The target is an ACB domain-containing protein: MSAEAKFNKAVSIVGSLPKDGPVQPTQDDQLTFYGLYKQATVGDVTSKRPGMFDLAGKYKWDAWNKNQGMSKEDAQQAYVDALLEILKKHEDEGDSAQYIEQIQNA

The starting binder is a nanobody, numbered sequentially along its chain: QLQLVESGGGLVQAGGSMRLSCAASGSYKYPLDGWHRQAPGKQRELVAAIDNDGTWYDDSVKGRFTISRDNTKNTVYLQMNSLKVEDTAVYYCARLVFISLTAIKYWGQGTQVTVSS

The predicted pose of the binder on its target:
């Protein structure tokens, strides 16, 4: 099964996580997902790092830049792995087991 | 809700010094902190800013004001030296925090600084 199929499922799950559910990605998790998503869909960052007054842009850029040199396929797999790690910590809560199965069977 | 409380303002003679403090009431990651001022009849203006990478100063205060922060006390400082009558203003601290991949700005209530000749 391709990394792309699992990646697409993982992206959908991250975007659909209930705000009040048991799985709450941290700020660092959210930046990790963003950076890997950009690496998987765009590749290496080529823009200059934003300045102090674009706070959100600066930290998004840093999260993307961490992945310089990673292939699209490796970034897709890393995204999936990051989500699975979070879900497995909450496997007995909410819909986590269902999400894991959806990713694994994608 | 993040709360910011300024202190340290008051009356000071021209040429004097004063340190403002801004205590934040919550956890933060990746903040951009700033001090703004608003003189009577003027627009609020940014005078100093600090993030994890460095500092920025408006030309009108460069060399005289120093922004710093103590992350263990969750407090931001503005050391103001060689004060001028033109520095008279209400000073506001502001914190821009990074939440859910967006930036949200919080303001303090302000503290008066009056520089007398």
């Amino acid at each position: 099964m391709s990394a792309e199929a699992k990646f697409n499922k993982a992206v959908s799950i991250v975007g659909s996580l209930p705000k009040d559910g048991p799985v709450q990605p941290t700020q660092d998790d959210q930046l990790t997902f963003y950076g890997l998503y950009k690496q998987a869909t765009v590749g290496d960052v080529t823009s200059k790092r934003p300045g102090m007054f674009d706070l959100a842009g600066k930290y998004k850029w840093d999260a993307w830049n961490k992945n310089q040199g990673m292939s699209k396929e490796d970034a897709q797999q890393a995204y999936v792995d990051a989500l699975l790690e979070i879900l497995k910590k909450h496997e007995d809560e909410g819909d986590s087991a269902q999400y894991i199965e959806q990713i694994q069977n994608a | 809700q993040l709360q910011l409380v300024e202190s340290g303002g008051g009356l000071v003679q021209a040429g004097g010094s004063m340190r403002l403090s801004c205590a934040a009431s919550g956890s933060y990651k990746y903040p951009l902190d700033g001090w703004h001022r608003q003189a009577p009849g003027k627009q609020r203006e940014l005078v100093a800013a600090i993030d994890n990478d460095g500092t920025w100063y408006d030309d009108s205060v460069k060399g005289r004001f120093t922004i710093s922060r103590d992350n263990t006390k969750n407090t931001v400082y503005l050391q103001m030296n060689s004060l001028k009558v033109e520095d008279t203003a209400v000073y506001y601290c502001a914190r821009l925090v990074f939440i859910s991949l967006t930036a949200i700005k919080y303001w303090g209530q302000g503290t008066q600084v009056t520089v007398s000749s």

All structures and binding effects described here are computed predictions, and none has been measured.

Q: If the starting nanobody acquires V97I in CDR3, which way is binding predicted to move?

A: Probably nowhere. The binder's Val97 only grazes the target's Leu55, and isoleucine, though a methylene group larger, does no more. The starting design remains the parent sequence, the best so far and the one from which the next mutant is made.

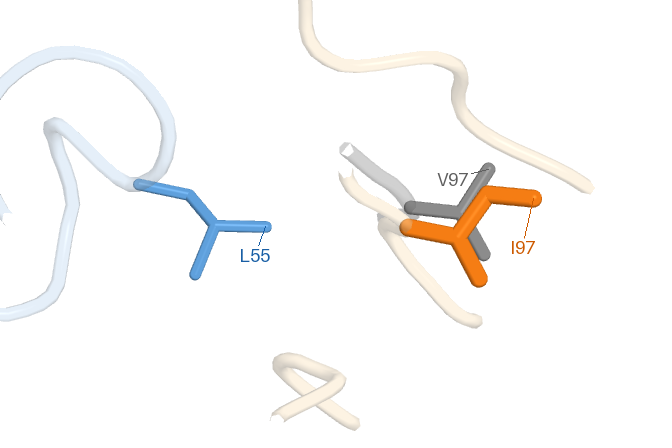
V97I is shown near the target's Leu55, with the old side chain in gray, the new one in orange and the target residue in blue. Dashes in these pictures mark polar contacts in a single prediction; the description keeps to bonds found in a majority of the models.

Q: The claim is that the CDR3 mutant F98L and the parent sequence are predicted to bind about equally. True or false?

A: False; the mutant is predicted to bind far better. The binder's Phe98 lies against the target's helical residues Leu31, Ala56 and Tyr59, and its backbone hydrogen-bonds to target Gln27. Leucine keeps these contacts, except that it trades Leu31 for the target's Leu55. A smaller, branched side chain may fit this hydrophobic patch more comfortably than a rigid ring. F98L is carried forward.

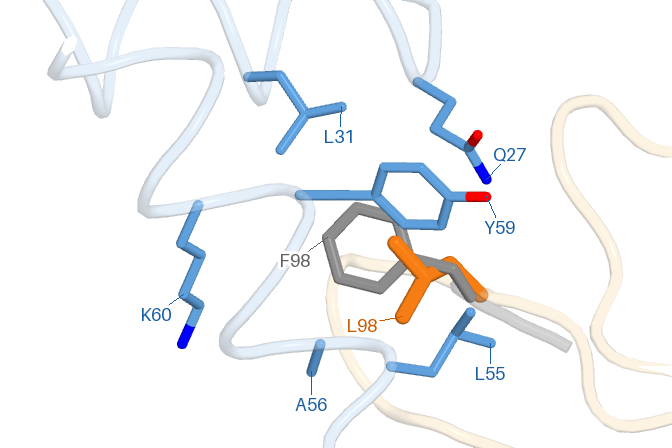
F98L is shown among the target's Gln27, Leu31, Leu55, Ala56, Tyr59 and Lys60.

Q: Would the CDR1 mutant P31R be expected to bind less well than the parent sequence?

A: No, better binding is expected. The binder's Pro31 has no lasting contact with the target, and arginine only brushes target Leu55 and Tyr59, so direct contact explains little. Removing proline's backbone constraint may let the loops settle differently. The binder's Tyr30 now rests against target Asp28, and its Asn52 hydrogen-bonds to target Tyr59. Its Leu98 shifts from target Leu55 and Tyr59 to Leu31, while its Ala49 leaves target Phe53. P31R joins the parent sequence.

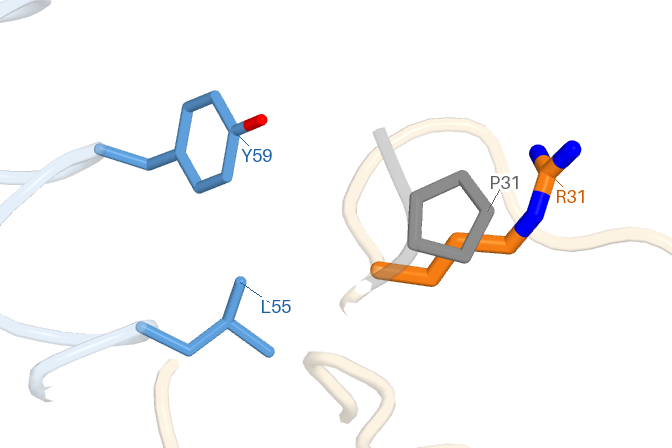
P31R is shown beside the target's Leu55 and Tyr59.

Q: Suppose the parent sequence takes on L96T in CDR3. Where does predicted binding go?

A: It most likely stays flat. Threonine meets the target's Leu55 as leucine does, so a smaller, more polar residue seems adequate here. Contacts elsewhere shift both ways: for example, the binder's Ala49 regains target Phe53, while its Leu101 loses target Tyr34. The substitution is not kept.

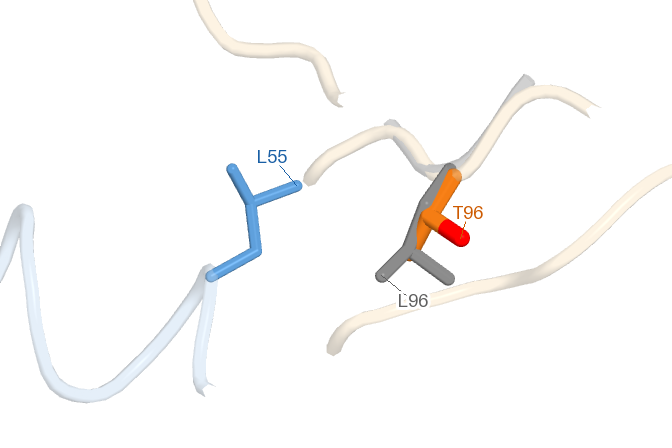
L96T is shown next to the target's Leu55.

Q: True or false: the R31K mutant and the parent sequence have about the same predicted affinity?

A: True. Like arginine, lysine at binder position 31 only skims the target's Leu55 and Tyr59. Both are long, flexible and positively charged, and neither restricts the backbone as proline does, which may be why they are interchangeable. The parent sequence retains Arg31.

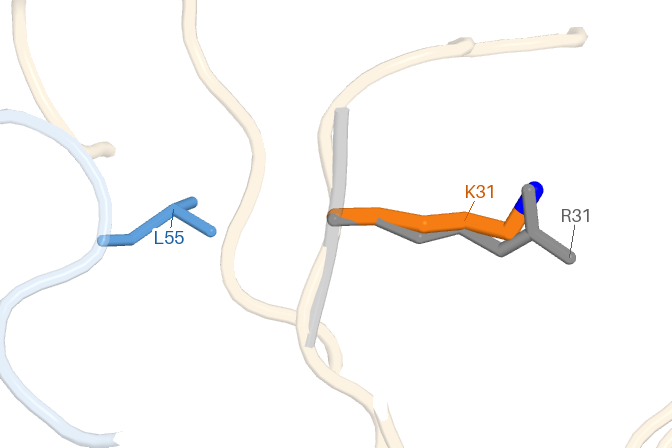
R31K is shown with the target's Leu55.

Q: Is weaker binding expected from the CDR2 mutant D51F than from the parent sequence?

A: Yes, weaker binding is predicted. The binder's Asp51 touches target Met52 and forms a salt bridge with target Lys58. Phenylalanine reaches both Met52 and Phe53 in the target's loop but cannot form that bridge. Among other shifts, the binder's Asp53 loses its salt bridge to target Arg49, and its Leu32 parts from target Met52. The added hydrophobic contact apparently fails to repay the lost charge pairing, and the binder keeps Asp51.

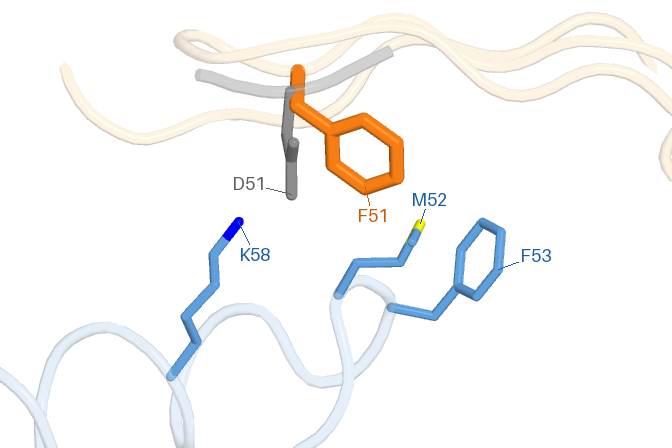
D51F is shown with the target's Met52, Phe53 and Lys58.

Q: If Y30R enters CDR1 of the parent sequence, in which direction is binding expected to shift?

A: Probably in neither. The binder's Tyr30 lies across the target's Gln27, Asp28, Leu31 and Tyr59 and hydrogen-bonds to Asp28. Arginine forms a salt bridge with that aspartate, hydrogen-bonds to the glutamine and still meets the leucine and tyrosine. Its long stem and polar tip seem to do much the same job as tyrosine's ring and hydroxyl. The parent sequence is unchanged.

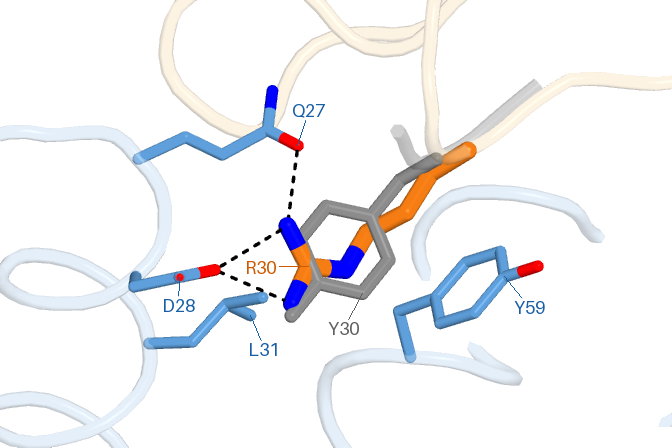
Y30R is shown amid the target's Gln27, Asp28, Leu31 and Tyr59.

Q: The CDR3 mutant I99R is said to match the parent sequence in modelled binding. Is that true?

A: Yes, the two come out about equal. The binder's Ile99 makes only glancing contact with target Gln27, and arginine finds no stable partner. A side chain so little involved can presumably change from hydrophobic to charged at little cost. Ile99 stays.

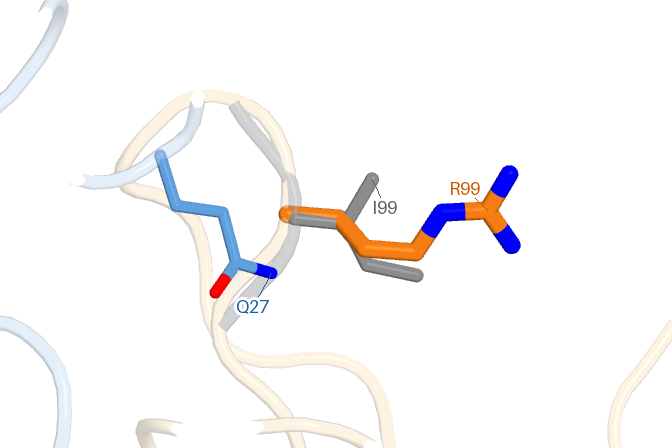
I99R is shown near the target's Gln27.

Q: Would a mutant with both S100G and L101F in CDR3 be expected to bind less well than the parent sequence?

A: No, it is predicted to bind better. The binder's Ser100 hardly reaches target Gln30, whereas Gly100 makes a backbone hydrogen bond to target Gln27, and the binder's Leu98 loses its own bond to that residue. Phenylalanine at binder position 101 meets the same target residues as leucine: Gln30, Leu31, Tyr34 and Lys60. Glycine may let the loop turn more easily, and the ring may cover this helical surface more fully, but this mutant cannot separate the effects. Both substitutions are carried forward.

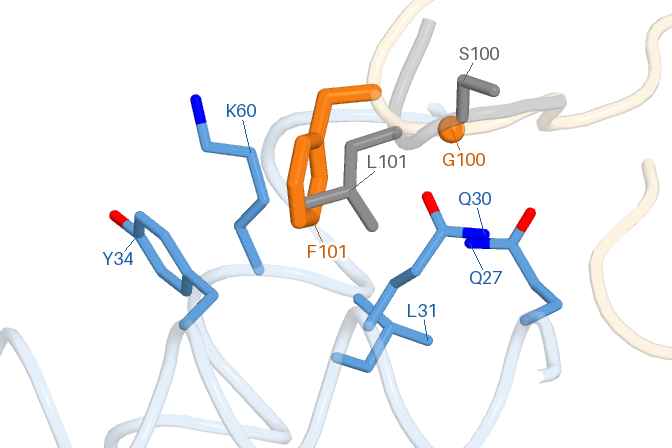
S100G and L101F are shown with the target's Gln27, Gln30, Leu31, Tyr34 and Lys60.

Q: Imagine the parent sequence with Y30L in CDR1 and W56F in CDR2. Which way does predicted binding move?

A: Downward, most likely. Leucine at binder position 30 still touches the target's Gln27 and Tyr59 but loses its Leu31 and Asp28, including the hydrogen bond. At binder position 56, phenylalanine sits against target Phe53 just as tryptophan does. The contacts make position 30 the likelier cause, although neither substitution is tested alone. Neither is kept.

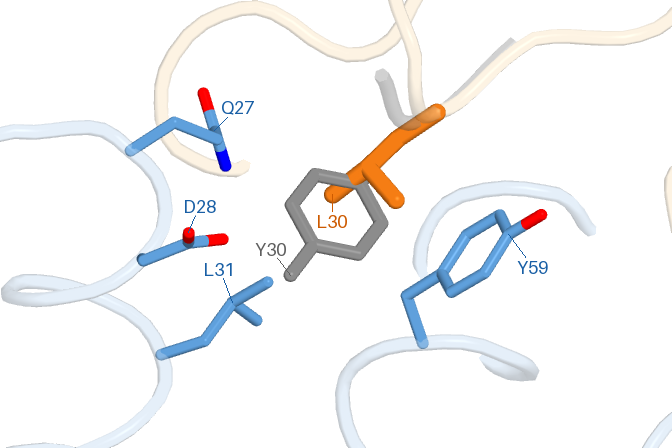
Y30L is shown with the target's Gln27, Asp28, Leu31 and Tyr59.

Q: True or false: a CDR3 mutant combining L96T and F101L is predicted to bind about as well as the parent sequence?

A: True. The binder's Thr96 maintains contact with target Leu55, and its Leu101 holds target Gln30, Leu31 and Lys60 while letting go of Tyr34. Its Leu98 also recovers the backbone bond to target Gln27. Since L96T alone makes little difference, the ring at position 101 looks dispensable. That hints that Gly100 contributes to the earlier gain, though it does not prove it. The parent sequence stands.

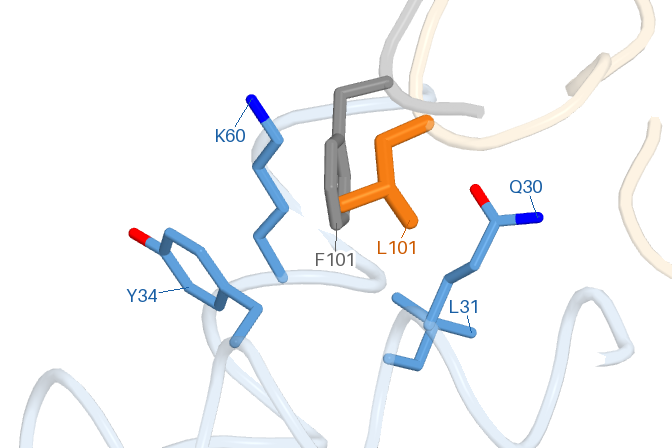
F101L is shown against the target's Gln30, Leu31, Tyr34 and Lys60.

Q: Would the CDR1 mutant R31P be expected to bind less well than the parent sequence?

A: Yes, far weaker binding is predicted. Proline gives up only light contact with the target's Leu55 and Tyr59, but the effects spread. The binder's Tyr30 no longer rests against target Asp28, its Leu98 exchanges side-chain contact with target Leu31 for Gln27, and its Ala103 leaves target Leu55. Proline restricts the backbone and lacks an amide hydrogen, so it plausibly distorts a loop that accommodates arginine or lysine. The binder keeps Arg31.

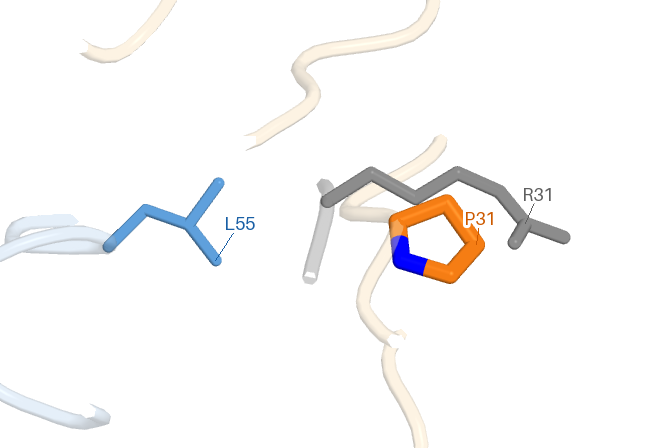
R31P is shown close to the target's Leu55.

Q: Were the parent sequence to acquire Y30I, how would computed binding change?

A: It would most likely fall. Isoleucine touches the target's Leu55 and Tyr59, but gives up tyrosine's contacts with target Gln27, Asp28 and Leu31, along with the hydrogen bond. Taken with the leucine and arginine mutants, this suggests that binder position 30 needs both reach and a polar group for target Asp28. Tyr30 remains in the binder.

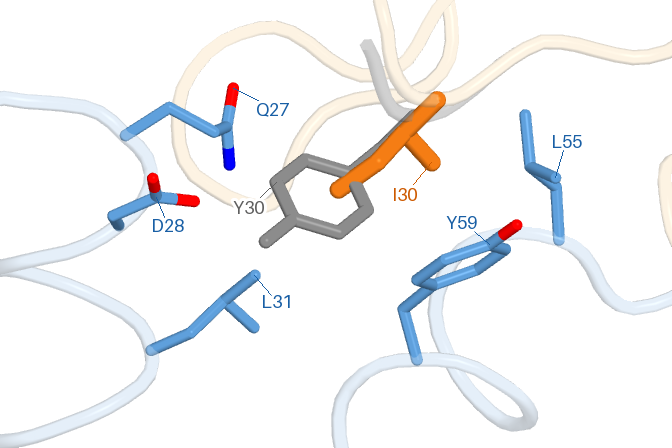
Y30I is shown among the target's Gln27, Asp28, Leu31, Leu55 and Tyr59.

Q: The claim is that the CDR2 mutant D51Y and the parent sequence are about equal in predicted binding. Does it hold?

A: No; the mutant is predicted to bind far worse. Tyrosine lies against the target's Met52 and Lys58, but its neutral hydroxyl cannot replace aspartate's charge. Target Lys58 loses its salt bridges to both position 51 and Asp53 of the binder. As with phenylalanine, a bulky ring seems to disrupt the neighboring charge pairs too. The substitution is dropped.

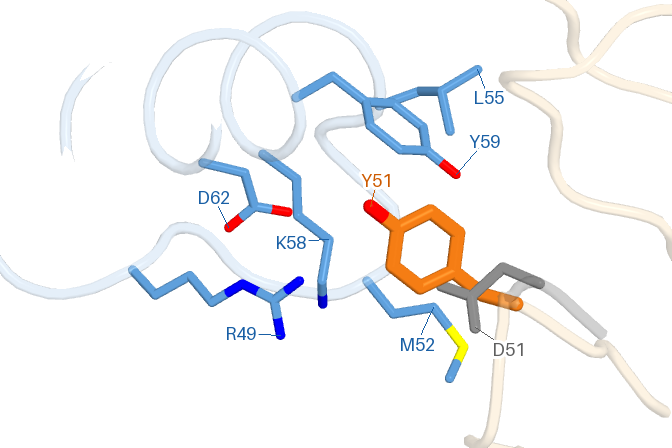
D51Y is shown with the target's Arg49, Met52, Leu55, Lys58, Tyr59 and Asp62.

Q: Is the CDR3 mutant I104A expected to bind less well than the parent sequence?

A: No, comparable binding is expected. Neither isoleucine nor alanine at binder position 104 engages the target consistently, so trimming the side chain probably removes little that the interface uses. The parent sequence keeps Ile104.

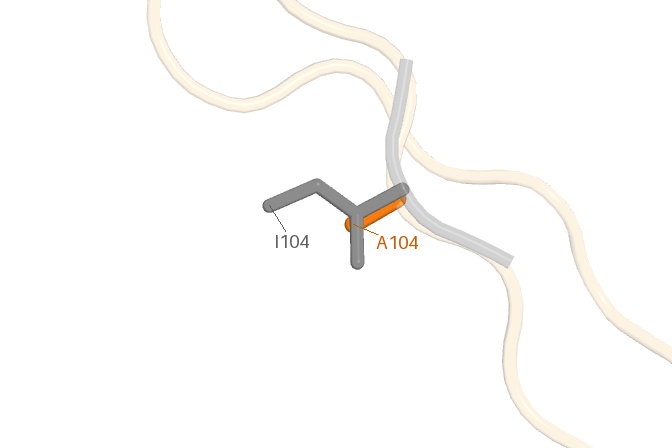
I104A is shown with no target residue near enough to be drawn.

Q: If the parent sequence receives W56I in CDR2, where is binding predicted to head?

A: It probably stays level. The binder's Trp56 leans on target Phe53, and isoleucine preserves that contact while also reaching target Met52. This loop of the target appears to accept a hydrophobic partner without an aromatic ring. Trp56 is retained.

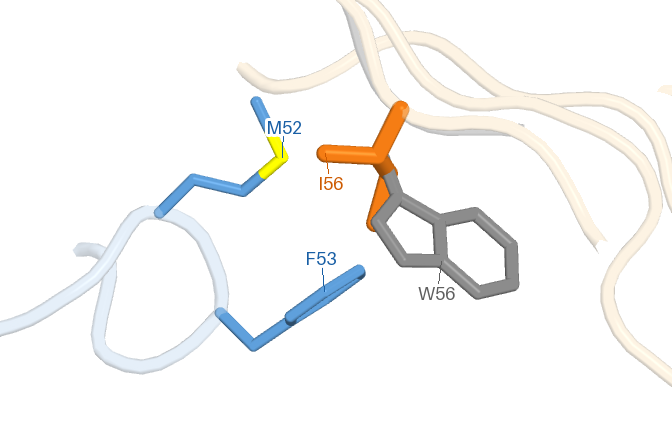
W56I is shown beside the target's Met52 and Phe53.

The best design overall carries P31R, F98L, S100G and L101F. It is predicted to bind far better than the starting nanobody, and its interface is modelled with confidence.

Its sequence is: QLQLVESGGGLVQAGGSMRLSCAASGSYKYRLDGWHRQAPGKQRELVAAIDNDGTWYDDSVKGRFTISRDNTKNTVYLQMNSLKVEDTAVYYCARLVLIGFTAIKYWGQGTQVTVSS

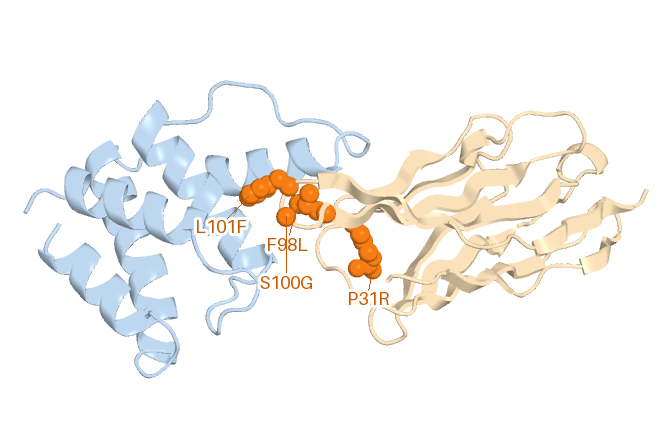
The whole final complex is shown with the target in pale blue, the binder in pale orange and the side chains that differ from the start as orange spheres.

Against this target, the predictions favor a binder that covers the hydrophobic faces of the helices with CDR3. At binder position 98, leucine is strongly preferred to phenylalanine for the patch formed by target Leu31, Ala56 and Tyr59. Glycine at position 100, whose backbone bonds to target Gln27, works with either phenylalanine or leucine at 101. Position 96 can meet target Leu55 with leucine or threonine. The target's Met52 and Phe53 loop takes hydrophobic partners at binder positions 32, 46 and 56, with isoleucine serving as well as tryptophan at 56.

The predictions also favor pairing the target's charges. The binder's Asp51 and Asp53 engage target Lys58, and Asp53 also reaches target Arg49, while the binder's Asn52 hydrogen-bonds to target Tyr59. Target Asp28 is met by the binder's Lys29 and by a long hydrogen-bond donor, tyrosine or arginine, at position 30. Binder position 31 suits arginine or lysine despite making little contact, and positions 99 and 104 tolerate the substitutions tried. The binder residues to avoid are proline at 31, an aromatic ring at 51, phenylalanine at 98 and a purely aliphatic side chain at 30.